The target was an HTH araC/xylS-type domain-containing protein from Bacteroidales.

Target sequence: MSTKQLYRKIKQYLGITPVEFIRQIRLRKAAQLLEQKKFTVSEVMYMVGFSSPGYFSKCFATQFGCTPRSFLERPEC

Starting nanobody, numbered sequentially along the chain: QVQLQESGGGLVQPGGSLRLSCAASGSFPFDPGMGWYRQAPGKQREQVATILVFGIIDYADSVKGRFTISRDNAKNTVYLQMNSLKPEDTAVYYCNALEFDLSAKLHESWGQGTQVTVSS

Predicted starting complex, target first:
Amino acid sequence: MSTKQLYRKIKQYLGITPVEFIRQIRLRKAAQLLEQKKFTVSEVMYMVGFSSPGYFSKCFATQFGCTPRSFLERPEC
Amino acid sequence: QVQLQESGGGLVQPGGSLRLSCAASGSFPFDPGMGWYRQAPGKQREQVATILVFGIIDYADSVKGRFTISRDNAKNTVYLQMNSLKPEDTAVYYCNALEFDLSAKLHESWGQGTQVTVSS
Repeated sequence: MSTKQLYRKIKQYLGITPVEFIRQIRLRKAAQLLEQKKFTVSEVMYMVGFSSPGYFSKCFATQFGCTPRSFLERPEC
Repeated sequence: QVQLQESGGGLVQPGGSLRLSCAASGSFPFDPGMGWYRQAPGKQREQVATILVFGIIDYADSVKGRFTISRDNAKNTVYLQMNSLKPEDTAVYYCNALEFDLSAKLHESWGQGTQVTVSS
């Protein structure tokens, strides 16, 4: 499947842009890594392709309802 | 980098069933989208079924209602249950993986393929 075909399907099924889709993939992986309790918030941030702690925290909270640090302590958020 | 290993192909009579499996291994930063393609002799490779991240499932019209794709995330394995098989389903079936690297570049990986033959 080409990148063009993939993003067409993503827009069809999810109604989101490619940028939003990539961000959601990165943040989903961040949550998975935090749940393993093997890594710091900073380590997870770099592992999933973010470089700004403030931006990472904001985007994570928008998607999951709490900051990465809160999620590390209490994944139920 | 993702390595893919298919299994479950074979010879079956029309109306029969087969279940294909594809195990993904290797190092990848994000969970891949996975799917099945097929290629009959003299034809172009065509999509059969895909299961993308966030659980998006898409089927070719020719297999809807007969084939079911599923995924065991704990094993990084995707399955294709093929029921009500027809001679036109005869093909080499390829496992496919789509993954993004840390730079958001899309990479595509293919298995070696498994033969499915449907004949009376």

All structures and binding changes described here were computed by a model, not measured.

## Step 1: P29F

The CDR1 swap P29F was predicted to strengthen binding and gave the new lead. Proline had only grazed target K29, whereas phenylalanine lay against target K29, L33, M47 and V48. The ring probably helped by covering a largely nonpolar patch that proline could not reach.

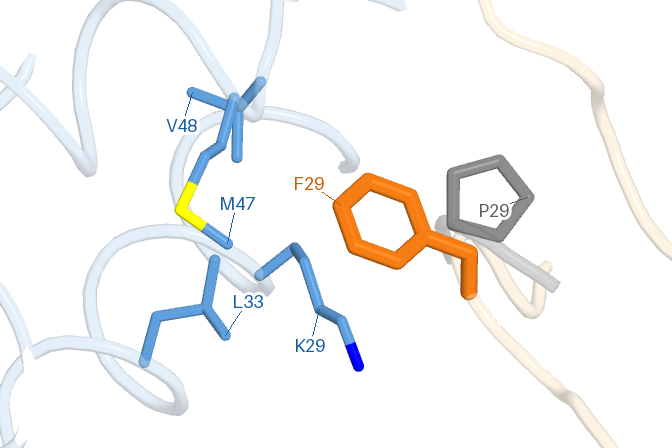
P29F with target K29, L33, M47 and V48; close-ups show the old side chain in gray, the new in orange and target residues in blue. These views use one predicted model apiece and draw its polar contacts as dashes; only those that persist from model to model count as bonds in the text.

## Step 2: F54I and L106I

Together, F54I in CDR2 and L106I in CDR3 were predicted to weaken binding sharply, and both were dropped. I54 kept target L14 and F21 but lost Q24 and I25, while I106 shifted from target T3 and L6 to Y7. Binder F100 also lost target L6 and Y7. Poorer hydrophobic packing was a likely cause, though this step could not separate the swaps.

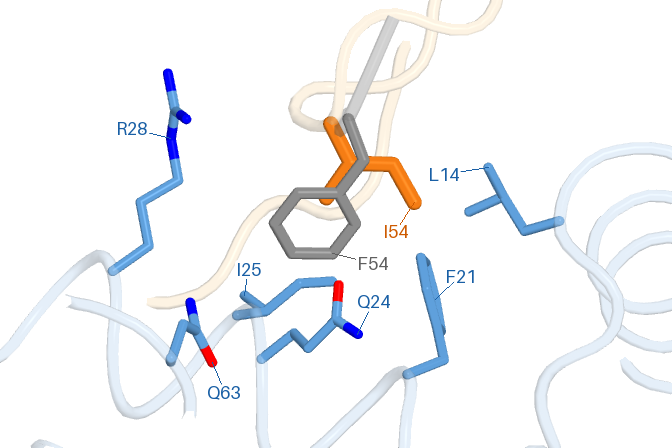
F54I with target L14, F21, Q24, I25, R28 and Q63.

## Step 3: F30L and S103A

Pairing F30L in CDR1 with S103A in CDR3 was predicted to strengthen binding, so both joined the current lead. L30 retained target I25, R26 and K29 but gave up V48. A103 brushed target R26, where serine had made no lasting contact. These small changes did not clearly explain the gain or identify the swap responsible.

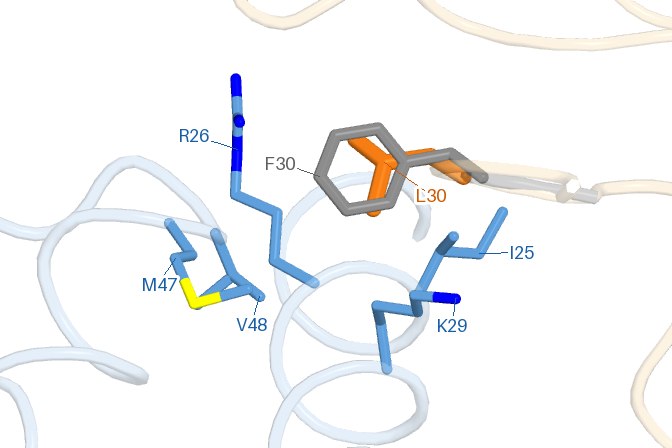
F30L with target I25, R26, K29, M47 and V48.

## Step 4: L98E

L98E in CDR3 was predicted to weaken binding greatly and was discarded. Leucine had lightly touched target M1, and glutamate hydrogen-bonded to that residue's backbone. Meanwhile, binder L30 slid from target I25 and R26 to R28. That shift, or the cost of partly burying a charge, may have outweighed the new bond.

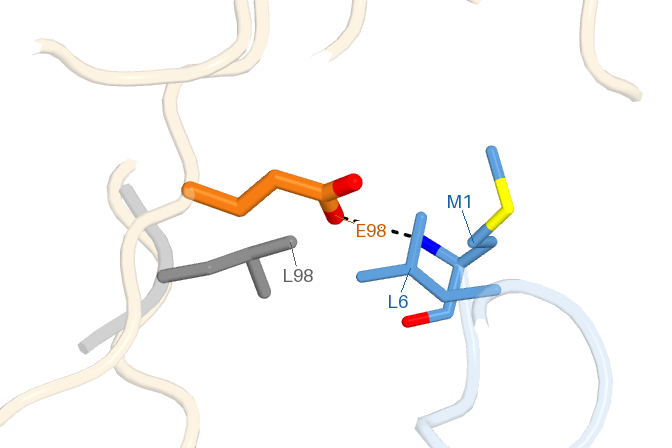
L98E beside target M1 and L6.

## Step 5: P32Y

The model predicted that P32Y in CDR1 would weaken binding severely, leaving the current lead unchanged. Proline had rested on target L6 and F21. Tyrosine kept F21 but traded L6 for I25, with which binder F100 lost contact. The large ring may have crowded an already occupied hydrophobic surface.

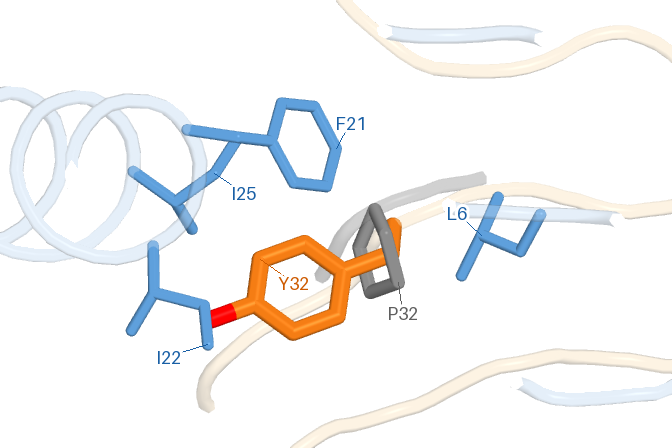
P32Y with target L6, F21, I22 and I25.

## Step 6: F54S

F54S was predicted to weaken binding by a wide margin and was not kept. Phenylalanine had spanned target L14, F21, Q24 and I25, whereas serine only skimmed I10 and L14. Binder D58 also lost its hydrogen bond to target Y13. Together with the reduced reach of isoleucine in step 2, this suggested that these target helices suited a broad aromatic side chain.

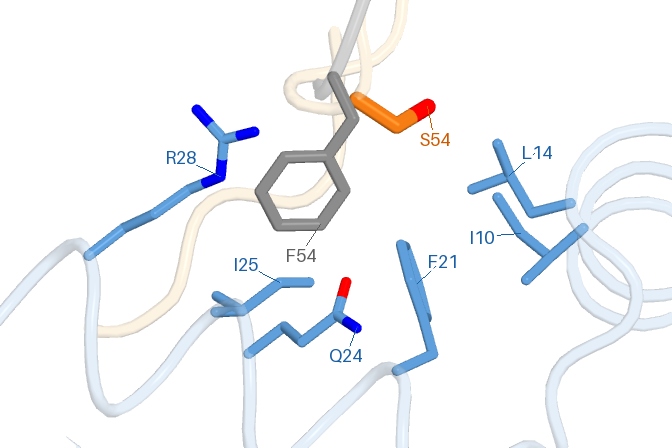
F54S with target I10, L14, F21, Q24, I25 and R28.

## Step 7: D31W and E108F

Combining D31W in CDR1 with E108F in CDR3 was predicted to weaken binding greatly, so neither was retained. D31 had lightly touched target I25 and R28, but tryptophan found no stable partner. F108 stayed against target M1 without glutamate's hydrogen bond to its backbone. Either swap could have contributed.

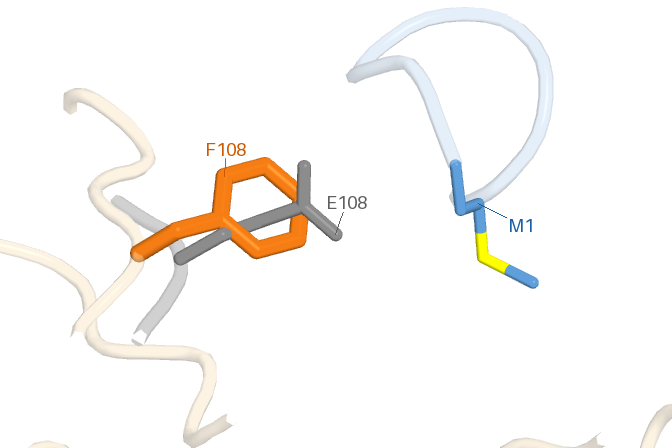
E108F beside target M1.

## Step 8: L98Y

L98Y was predicted to weaken binding sharply, and the current lead stood. Tyrosine settled on target L6 in place of leucine's faint contact with M1, and binder E108 no longer packed against M1. As with glutamate, a polar group may have been poorly accommodated here, with the added bulk a further possible cost.

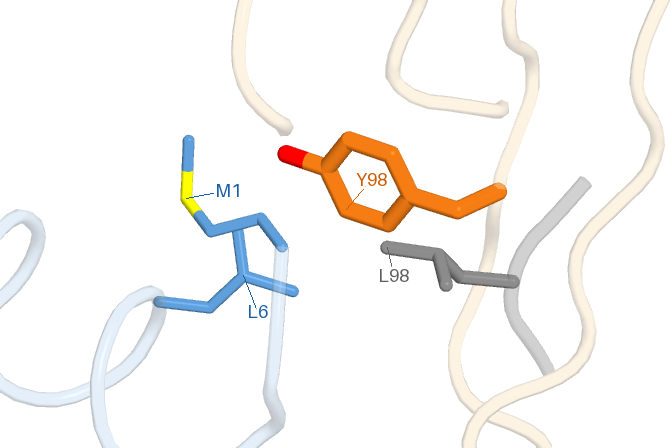
L98Y with target M1 and L6.

## Step 9: L106I

On its own, L106I was predicted to weaken binding and was set aside. Leucine had contacted target T3 and L6, but isoleucine reached only T3. Position 106 had also lost L6 in step 2, suggesting that branching closer to the backbone fitted this helix less well, despite similar size and hydrophobicity.

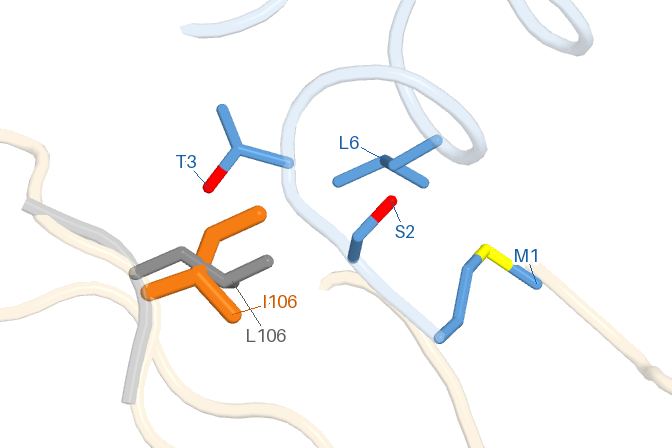
L106I with target M1, S2, T3 and L6.

## Step 10: E108F

E108F alone was predicted to weaken binding severely and was rejected. The ring lay against target M1 and S2 but could not replace glutamate's hydrogen bond to the M1 backbone. Binder F100 also lost target L6. The large penalty thus did not require D31W, and probably reflected at least partly the missing bond.

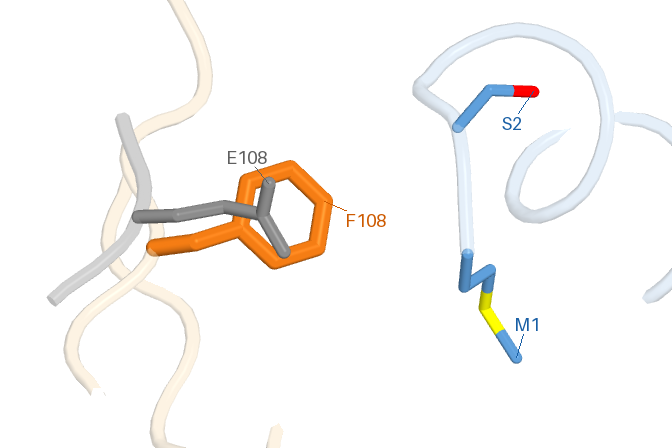
E108F with target M1 and S2.

## Step 11: V53I and L102I

V53I in CDR2 and L102I in CDR3 were together predicted to leave binding about the same, and were not adopted. Like valine, I53 contacted target F21, I25 and R28. I102 kept target V48, added G49 and preserved the backbone hydrogen bond to R26. Binder L52 gained target K9 while binder F54 lost target I25, so small changes may have balanced out.

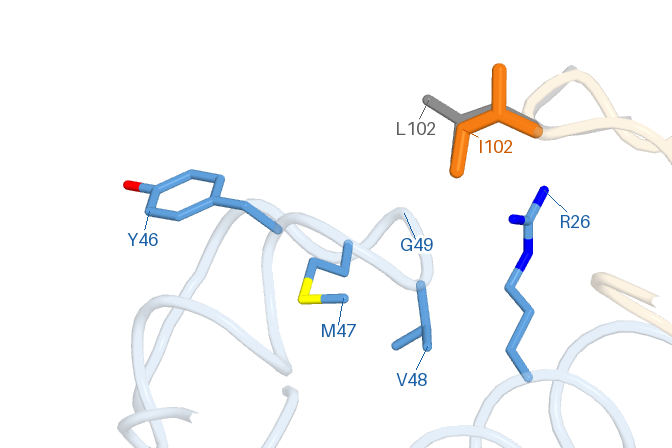
L102I with target R26, Y46, M47, V48 and G49.

## Step 12: V53T

Predicted binding was essentially unchanged by V53T, and the current lead kept valine. Threonine, similar in shape, stayed on target F21 and I25 and hydrogen-bonded to R28. Binder F28 lost its backbone hydrogen bond to target K29, possibly offsetting that gain. Position 53 appeared to tolerate several β-branched side chains.

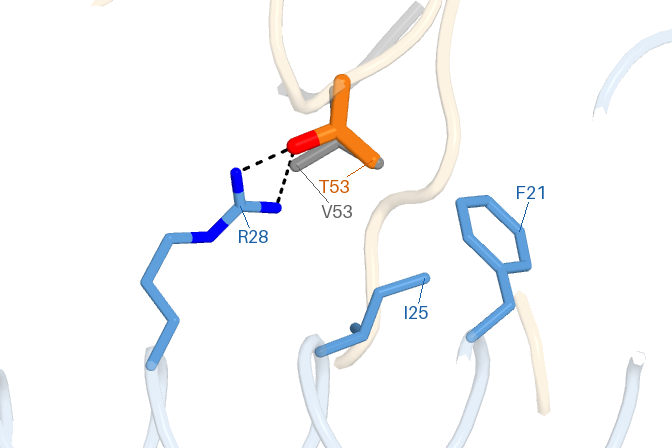
V53T with target F21, I25 and R28.

## Step 13: L30I and P32W

The CDR1 swaps L30I and P32W were predicted to weaken binding greatly and were abandoned. L30 had contacted target I25, R26 and K29, and P32 target L6 and F21. The variant could not be placed reliably on the target, so its contacts offered no explanation. Crowding by tryptophan would fit the P32Y result, but L30I could not be excluded.

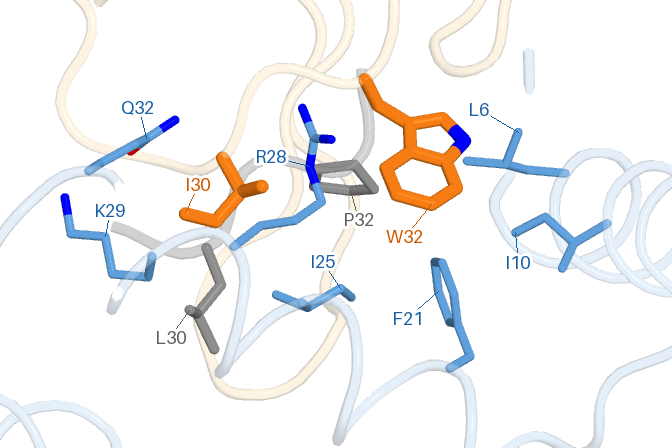
P32W and L30I with target L6, I10, F21, I25, R28, K29 and Q32.

## Step 14: D58Q

In CDR2, D58Q was predicted to weaken binding sharply, so aspartate stayed. It had formed a salt bridge with target K9 and a hydrogen bond to Y13. Neutral glutamine still touched and hydrogen-bonded to K9, but lost both the charge pairing and the Y13 bond. Polarity alone was apparently insufficient.

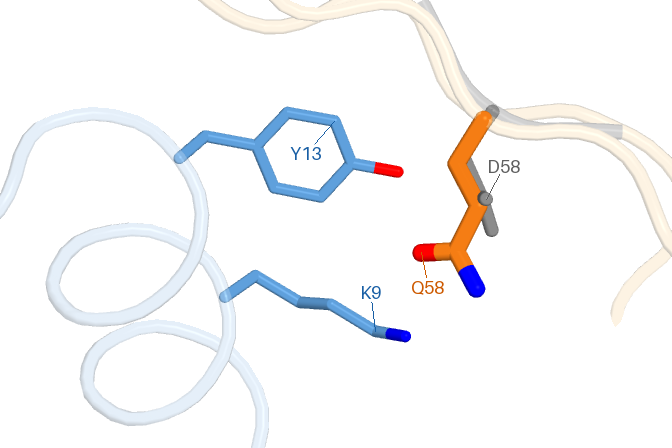
D58Q beside target K9 and Y13.

## Step 15: D58W and L98T

D58W with L98T was predicted to weaken binding severely, and neither was carried forward. Tryptophan lay across target K9 and Y13 without aspartate's polar bonds. T98 rested on target M1, and binder Q47 gained a hydrogen bond to target K9. Loss of the salt bridge was a plausible cause, as in step 14, although L98T may have contributed.

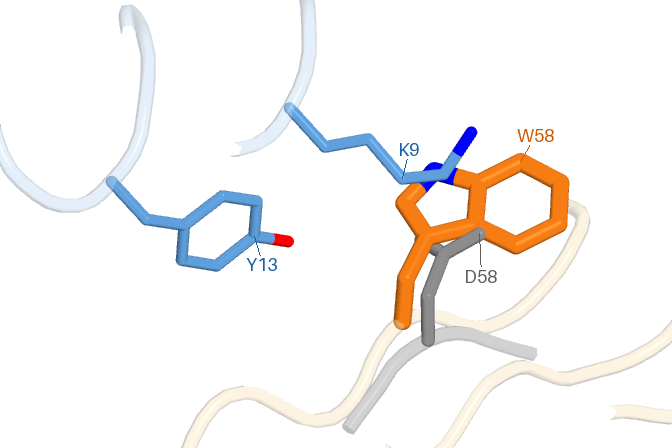
D58W beside target K9 and Y13.

## Step 16: P32V

P32V was predicted to strengthen binding and entered the current lead. Valine kept proline's contacts with target L6 and F21, while neighboring binder D31 gained a salt bridge to target R28. Binder L52, V53 and L106 lost target L6, R28 and T3, respectively. Valine may have relaxed the loop without the bulk of tyrosine or tryptophan.

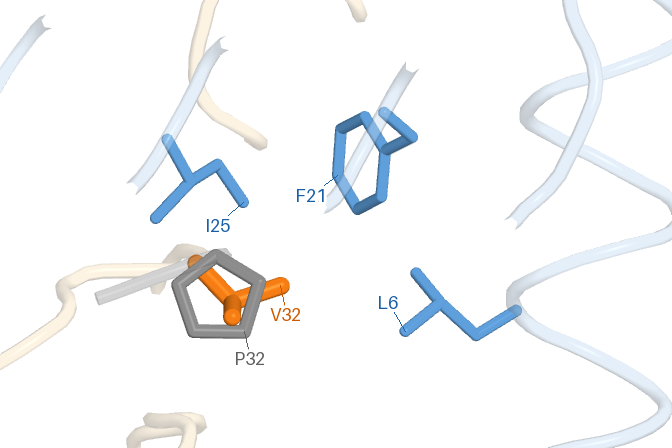
P32V with target L6, F21 and I25.

## Final design and target preferences

The best design carried P29F, F30L, P32V and S103A. Together, these swaps were predicted to strengthen binding greatly over the starting nanobody, and the interface was modeled with confidence.

Final sequence: QVQLQESGGGLVQPGGSLRLSCAASGSFFLDVGMGWYRQAPGKQREQVATILVFGIIDYADSVKGRFTISRDNAKNTVYLQMNSLKPEDTAVYYCNALEFDLAAKLHESWGQGTQVTVSS

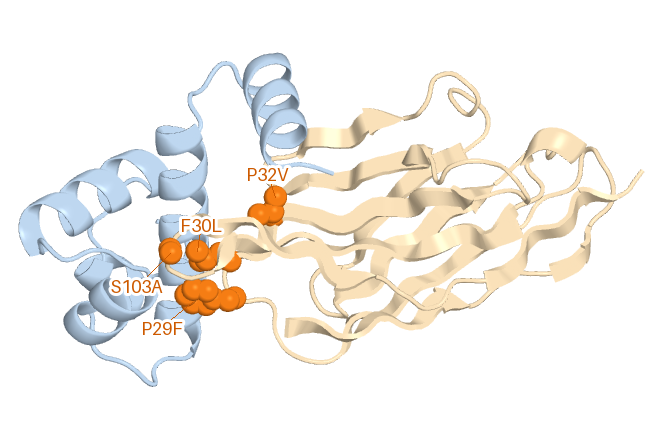
The final complex, with the target pale blue, the binder pale orange and side chains that differ from the start as orange spheres.

The predictions favored a hydrophobic core in which binder L30, V32, V53, F54, F100 and L106 covered target L6, L14, F21, I22 and I25. Shape appeared to matter: the preferred residues were an aromatic at 54, compact valine at 32, leucine at 106 and, beside the core, phenylalanine over proline at 29. L30 and A103 were favored as a pair, while 53 and 102 tolerated conservative swaps.

Around this core, the predictions favored aspartate at 58 for target K9 and Y13, and glutamate at 108 for the target M1 backbone, with binder D31 also pairing with target R28. They argued against shrinking 54, putting a large ring at 32, using isoleucine at 106, placing a charged or bulky polar residue at 98, and trading the acids at 58 and 108 for neutral side chains.